The binder covered a largely basic surface of bacterial large ribosomal subunit protein uL24. This surface comprised a strand with an exposed backbone edge, several nearby arginines and lysines, and a patch of aromatic and aliphatic side chains. All structures and binding effects described here came from computation rather than measurement.

Target sequence: MHVKKGDKVKVISGKDKGKSGVITHAFPKDNKVVIDGVAMAKRHLKGSAGKVGRIVERPRPIDASNVQKIEK

Starting binder, an 87-residue minibinder: GELEIISVEIVSYEEFEEAMAKEAVAENADELEDDYEAMMRLDMIMYENAEEGPGILRLKYDGRYFAIFFSAEDGDLYLDIRQVEPQ

In silico complex, binder last:
Amino acid sequence: MHVKKGDKVKVISGKDKGKSGVITHAFPKDNKVVIDGVAMAKRHLKGSAGKVGRIVERPRPIDASNVQKIEK
Amino acid sequence: GELEIISVEIVSYEEFEEAMAKEAVAENADELEDDYEAMMRLDMIMYENAEEGPGILRLKYDGRYFAIFFSAEDGDLYLDIRQVEPQ
């Protein structure tokens, strides 16, 4: 995989094309990366006894082929 | 915490509802839900599989067994995390 955790990248294709950010997590075996502020998606956690359900918004993993490393 | 993936299974809607109705719930998922690194790995697995239908992700976390009943709609992930009995 051509990028790693800590790299600043630009999204070059897909629905987040044109956005940029820093890779916070990398999954090389799956060719996926997570970028702060890119591909934000909600997780709707169902509540249980004594606990109220909640929504957590986090970046979803995207294909590393859709990103390009930015020179600093 | 230590995370081990046991299985991920895409099921029919009927199987999904039936499995949720049968699972015993021990109220102890807070530690897993608050572990950002573990949840990010689980998210990757769930998103990779959720386009095919709803699913059941079974895992072991710090010696405890969990089942996550998950589905996706419009890019959002819907989860029900339950601590289950050891298999």

In the starting model, binder strand 4 paired with the backbone of target K42, H44 and K46. Binder helix 3 lay across target H25, F27, V34 and P61, and helix 2 formed salt bridges with target K51 and R54. Each candidate was built from and compared with the current lead, the best design up to that point, beginning with the starting binder.

## Candidate 1: Y47M and Y78R

With Y47M and Y78R, predicted binding weakened relative to the current lead. In helix 3, Y47 had rested against target R60, whereas methionine made no consistent contact. In strand 4, R78 lay against target H44 as the tyrosine had. Losing an aromatic ring or adding positive charge near a basic surface could have been responsible, but the edits were not separated. Neither was kept.

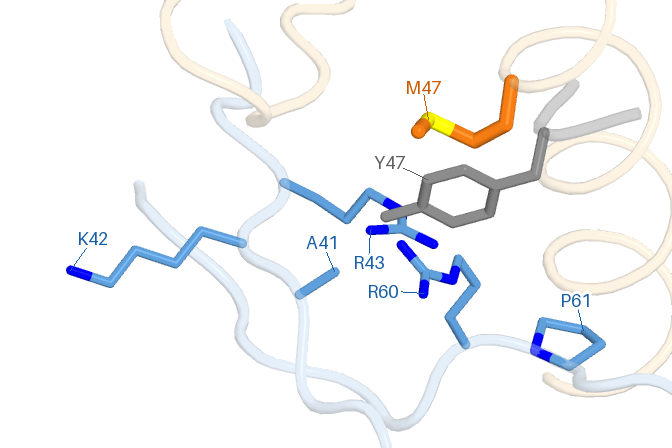
Y47M near target R43, R60 and P61, with the old side chain in gray, the new one in orange and target residues in blue. In every panel, a dashed line is a polar contact in that particular model; a bond that most other predictions lack is treated as absent in the text.

## Candidate 2: Y47S

Y47S seemed not to matter for predicted binding. Serine gave up the ring's contact with target R60 and formed a hydrogen bond to target R43, which may have compensated. An aromatic residue was evidently not required here, and the lead was unchanged.

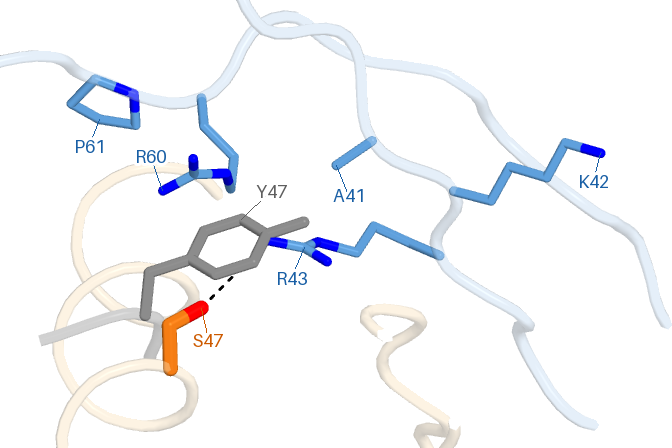
Y47S beside target R43, R60 and P61.

## Candidate 3: L79Y

Relative to the current lead, L79Y weakened the modelled association with the target. L79, in strand 4, had made backbone hydrogen bonds with target H44 and K46 while its side chain lay against target L45. With tyrosine, the binder could not be placed reliably on the target. The larger polar ring may have disturbed the strand pairing, although no dependable structure was available to show this. Leucine was retained.

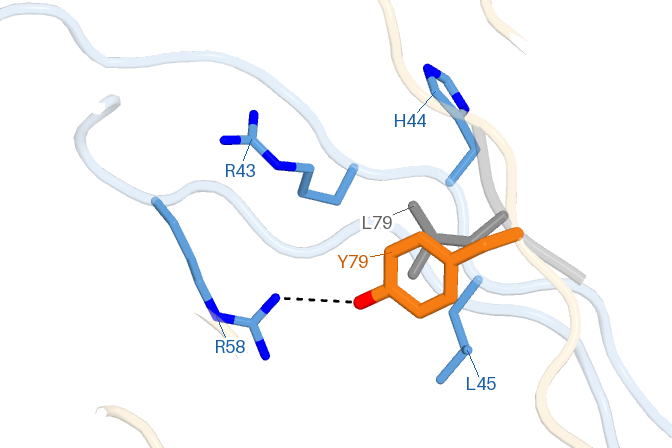
L79Y with target R43, H44, L45 and R58.

## Candidate 4: Y47W and E73K

The binder with Y47W and E73K was expected to bind about as avidly as the current lead. Tryptophan kept the contact with target R60 and also reached target A41, suggesting room for a larger ring. Binder position 73, in strand 3, had no persistent target contact with either charge. The pair was not carried forward.

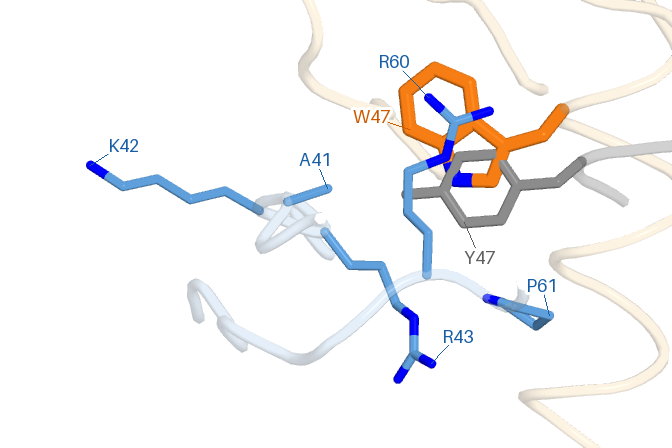
Y47W among target A41, R43 and R60.

## Candidate 5: Y47V and E48K

With Y47V and E48K in place, the binder plausibly bound much as before in the model. Valine only grazed target R43 and R60. The neighboring helix 3 edit removed a like-charge approach between E48 and target D30, but lysine found no stable partner. Binder D43 also stopped packing against target R43, and binder M44 lost contact with target D30. Reduced repulsion may have offset reduced packing. Neither edit was adopted.

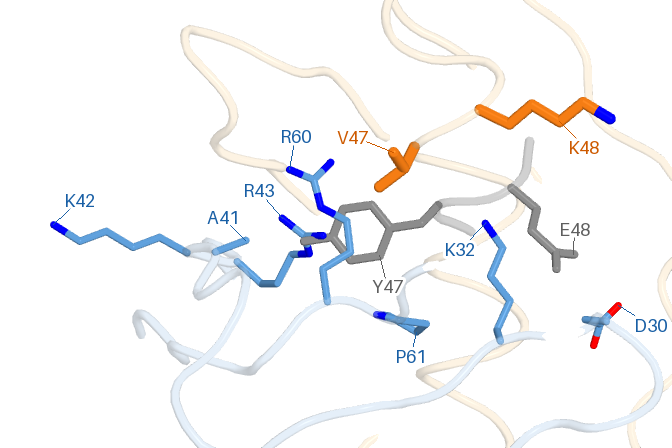
Y47V and E48K near target D30, K32, R43 and R60.

## Candidate 6: M40D and Y47F

The predicted grip of the M40D and Y47F variant was tighter than before. In helix 3, M40 had lain against target H25 and V34. Aspartate hydrogen-bonded to H25, touched target F27 and V34, and formed a salt bridge with target R58. Phenylalanine contacted target A41 and R43 as well as R60, while binder D43 lost its packing against R43.

Charge pairing and broader ring contact were both reasonable sources of the gain, but neither edit could be credited alone. This candidate became the current lead.

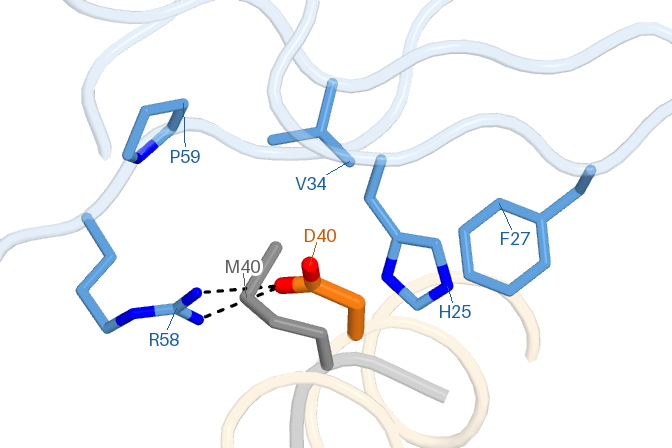
M40D with target H25, F27, V34 and R58.

## Candidate 7: L79I

L79I left predicted binding essentially unchanged. Isoleucine preserved the backbone hydrogen bonds with target H44 and K46 and the contact with target R43, but no longer reached target L45. Together with L79Y, this suggested that the site suited an aliphatic residue of about leucine's size, whichever way it branched. The lead kept L79.

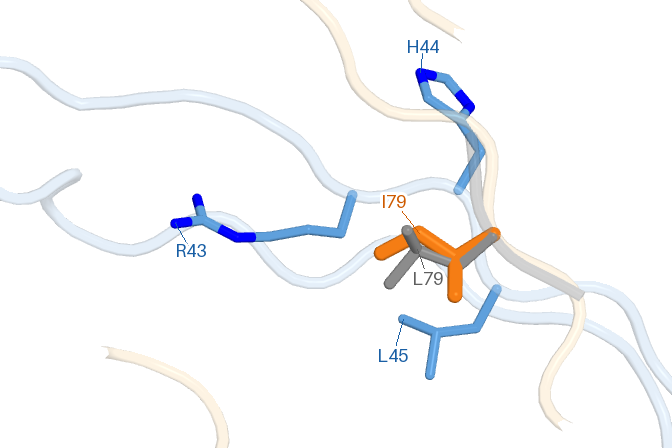
L79I beside target R43, H44 and L45.

## Candidate 8: E33D

E33D appeared to have little bearing on computed binding. In helix 2, E33 had touched target L45 and formed salt bridges with target K51 and R54. The shorter aspartate retained L45 and R54 but lost K51, so that salt bridge seemed dispensable while the other contacts remained. The edit was not kept.

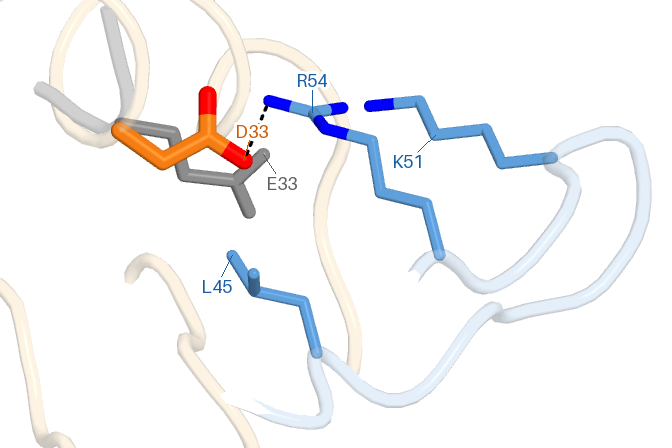
E33D with target L45, K51 and R54.

## Candidate 9: D76A

D76A did not appreciably alter the predicted association with the target. In strand 4, D76 had rested against target H44 and hydrogen-bonded to it, whereas alanine touched target K42. Elsewhere, binder D30 gained packing against target K51, and binder F47 lost contact with target R43. The hydrogen bond may have added little, as is common for polar contacts that compete with water. D76 remained in the lead.

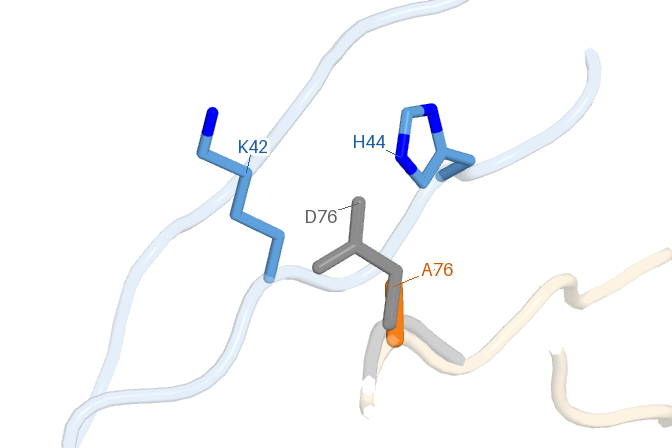
D76A next to target K42 and H44.

## Candidate 10: D43W

The binder with D43W was expected to bind far less avidly than the current lead. In helix 3, D43 had formed salt bridges with both target R43 and R58. The tryptophan variant yielded no trustworthy arrangement of the complex. Removing the charge that paired with two arginines and introducing a bulky ring could each have contributed. Aspartate was retained.

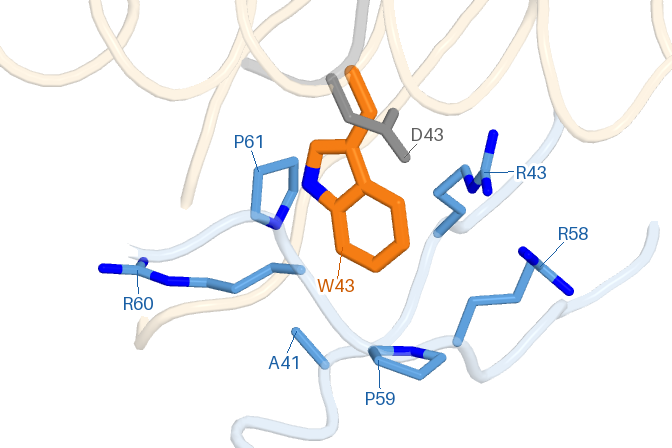
D43W among target R43, R58, R60 and P61.

## Candidate 11: Y36I

With Y36I in place, modelled binding was about the same. Y36, in helix 3, had lain against target R58, which isoleucine only brushed. Aromatic rings often pair well with arginine, but this contact apparently contributed little. The lead was unchanged.

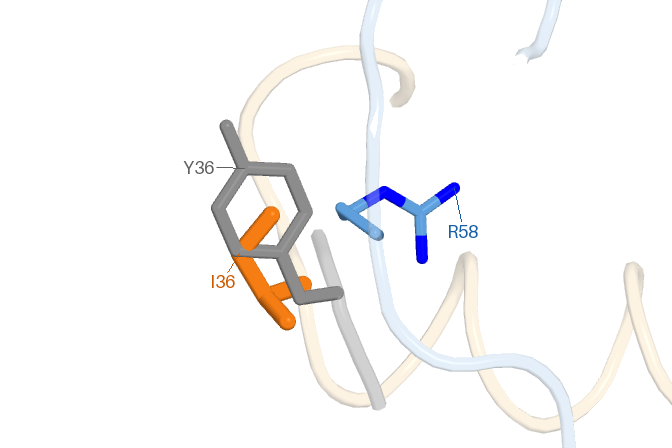
Y36I beside target R58.

## Candidate 12: D40M and M44V

The D40M and M44V variant had a tighter predicted hold on the target than the current lead. Restoring methionine at position 40 exchanged the hydrogen bond to target H25 and the salt bridge with target R58 for packing across target H25, F27 and V34. One helical turn away, valine retained the contacts of M44 with target F27, D30 and P61 but lost target K32.

Binder Y36 and E37 gained a contact and a hydrogen bond, respectively, with target H25. Binder D43 reached target P61, while binder R41 lost target F27. The two nonpolar residues may have seated helix 3 better, although their contributions were not resolved. Both edits entered the lead, alongside F47.

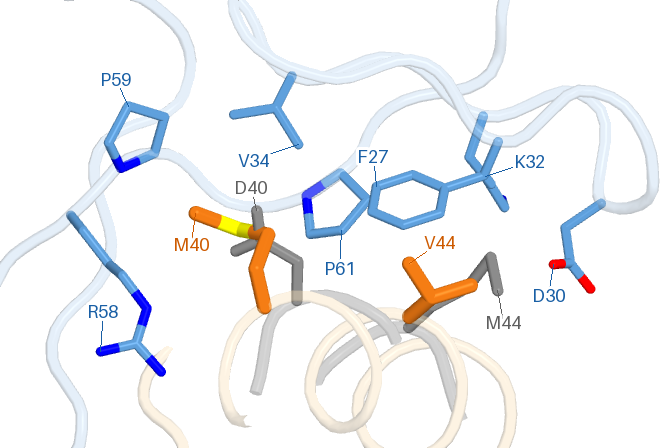
D40M and M44V against target F27, K32, V34, R58 and P61.

## Candidate 13: E48R and N49L

With E48R and N49L, computed binding was effectively unchanged. Arginine replaced the like-charge approach to target D30 with a salt bridge, while binder position 49, also in helix 3, made no lasting target contact before or after. As in the candidate containing E48K, removing the apparent repulsion brought no net gain. Neither edit was kept.

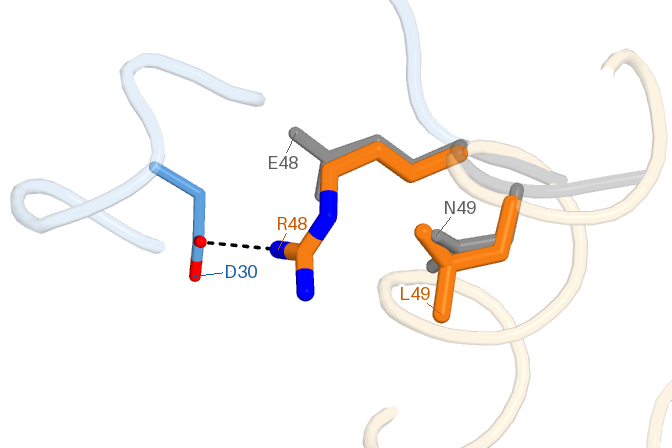
E48R and N49L near target D30.

## Candidate 14: I10N

I10N seemed to help predicted binding. Neither isoleucine nor asparagine at this strand 1 position made a sustained contact with the target. Binder R41 regained its contact with target F27, and binder F47 lost target A41. These shifts did not clearly explain the result, and any effect was presumably indirect. This candidate became the current lead.

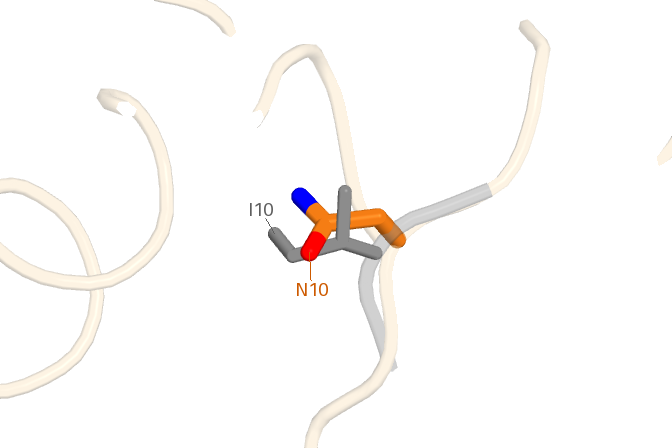
I10N, with no target residue close enough to be drawn.

## Candidate 15: F47Y

Relative to the current lead, F47Y made no real difference to the modelled association. Both rings lay against target R43, R60 and P61, so the hydroxyl appeared to add little. In this background, phenylalanine had no evident advantage over the original tyrosine. F47 stayed in the lead.

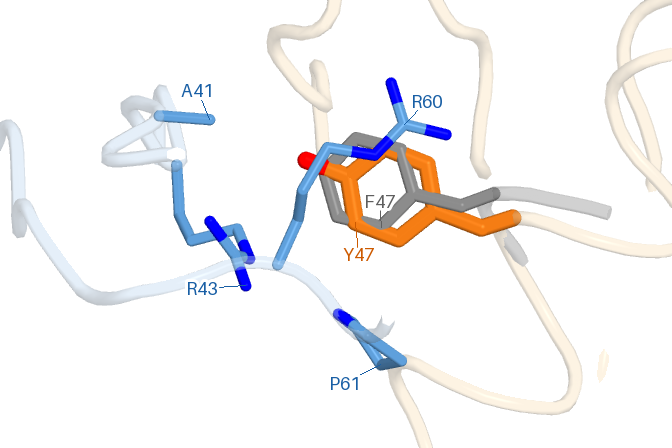
F47Y with target A41, R43, R60 and P61.

## Candidate 16: I81A

The binder with I81A was expected to bind with much the same strength as the current lead. I81, in strand 4, had made only marginal contact with target L45, and alanine made no consistent contact. The salt bridge between binder E33 and target K51 also disappeared, again without evident cost. The edit was not adopted.

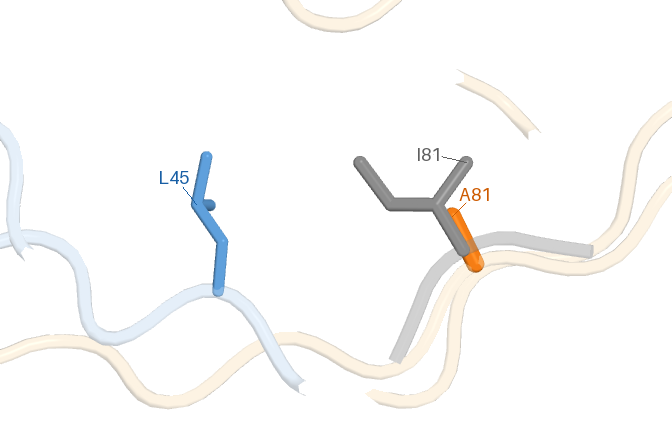
I81A near target L45.

## Final design and target preferences

Candidate 14 was the best design overall. It differed from the start by I10N, M44V and Y47F, with position 40 restored to methionine. Its predicted binding was far better than that of the starting binder, and its interface was modelled with confidence.

Final binder: GELEIISVENVSYEEFEEAMAKEAVAENADELEDDYEAMMRLDVIMFENAEEGPGILRLKYDGRYFAIFFSAEDGDLYLDIRQVEPQ

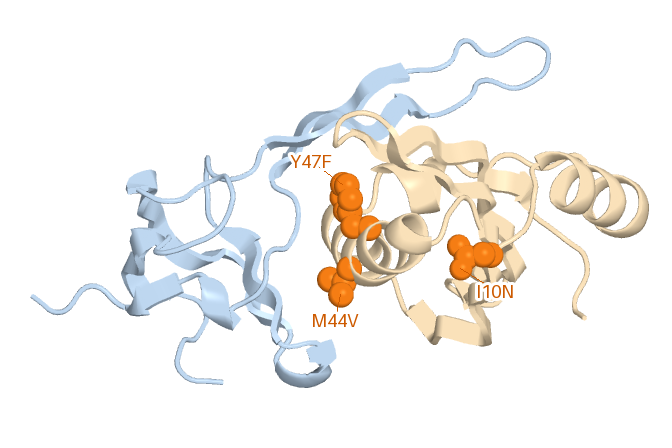
The final complex, with the target in pale blue, the binder in pale orange and side chains differing from the start as orange spheres.

The predictions favored a binder that combined strand pairing, acidic side chains and a nonpolar helix face. Binder L77 and L79 supplied backbone hydrogen bonds to target K42, H44 and K46, with leucine or isoleucine suitable at position 79. Binder D43 paired with target R43 and R58, while binder D30, E33 and D34 engaged target K51 and R54.

Binder M40 and V44 were favored as a pair over the patch formed by target H25, F27, V34 and P61, although aspartate at position 40 had also featured in an improved candidate. Phenylalanine and tyrosine served equally at binder position 47, where serine was also tolerated. Binder positions 33, 36, 76 and 81 accepted the smaller residues tried, and charge reversal at position 48 offered no predicted gain in the pairs tested. Asparagine was favored over isoleucine at position 10, for reasons the contacts left unclear.

The predictions argued most strongly against tryptophan in place of binder D43. They also disfavored tyrosine at binder position 79 and the combination of Y47M with Y78R.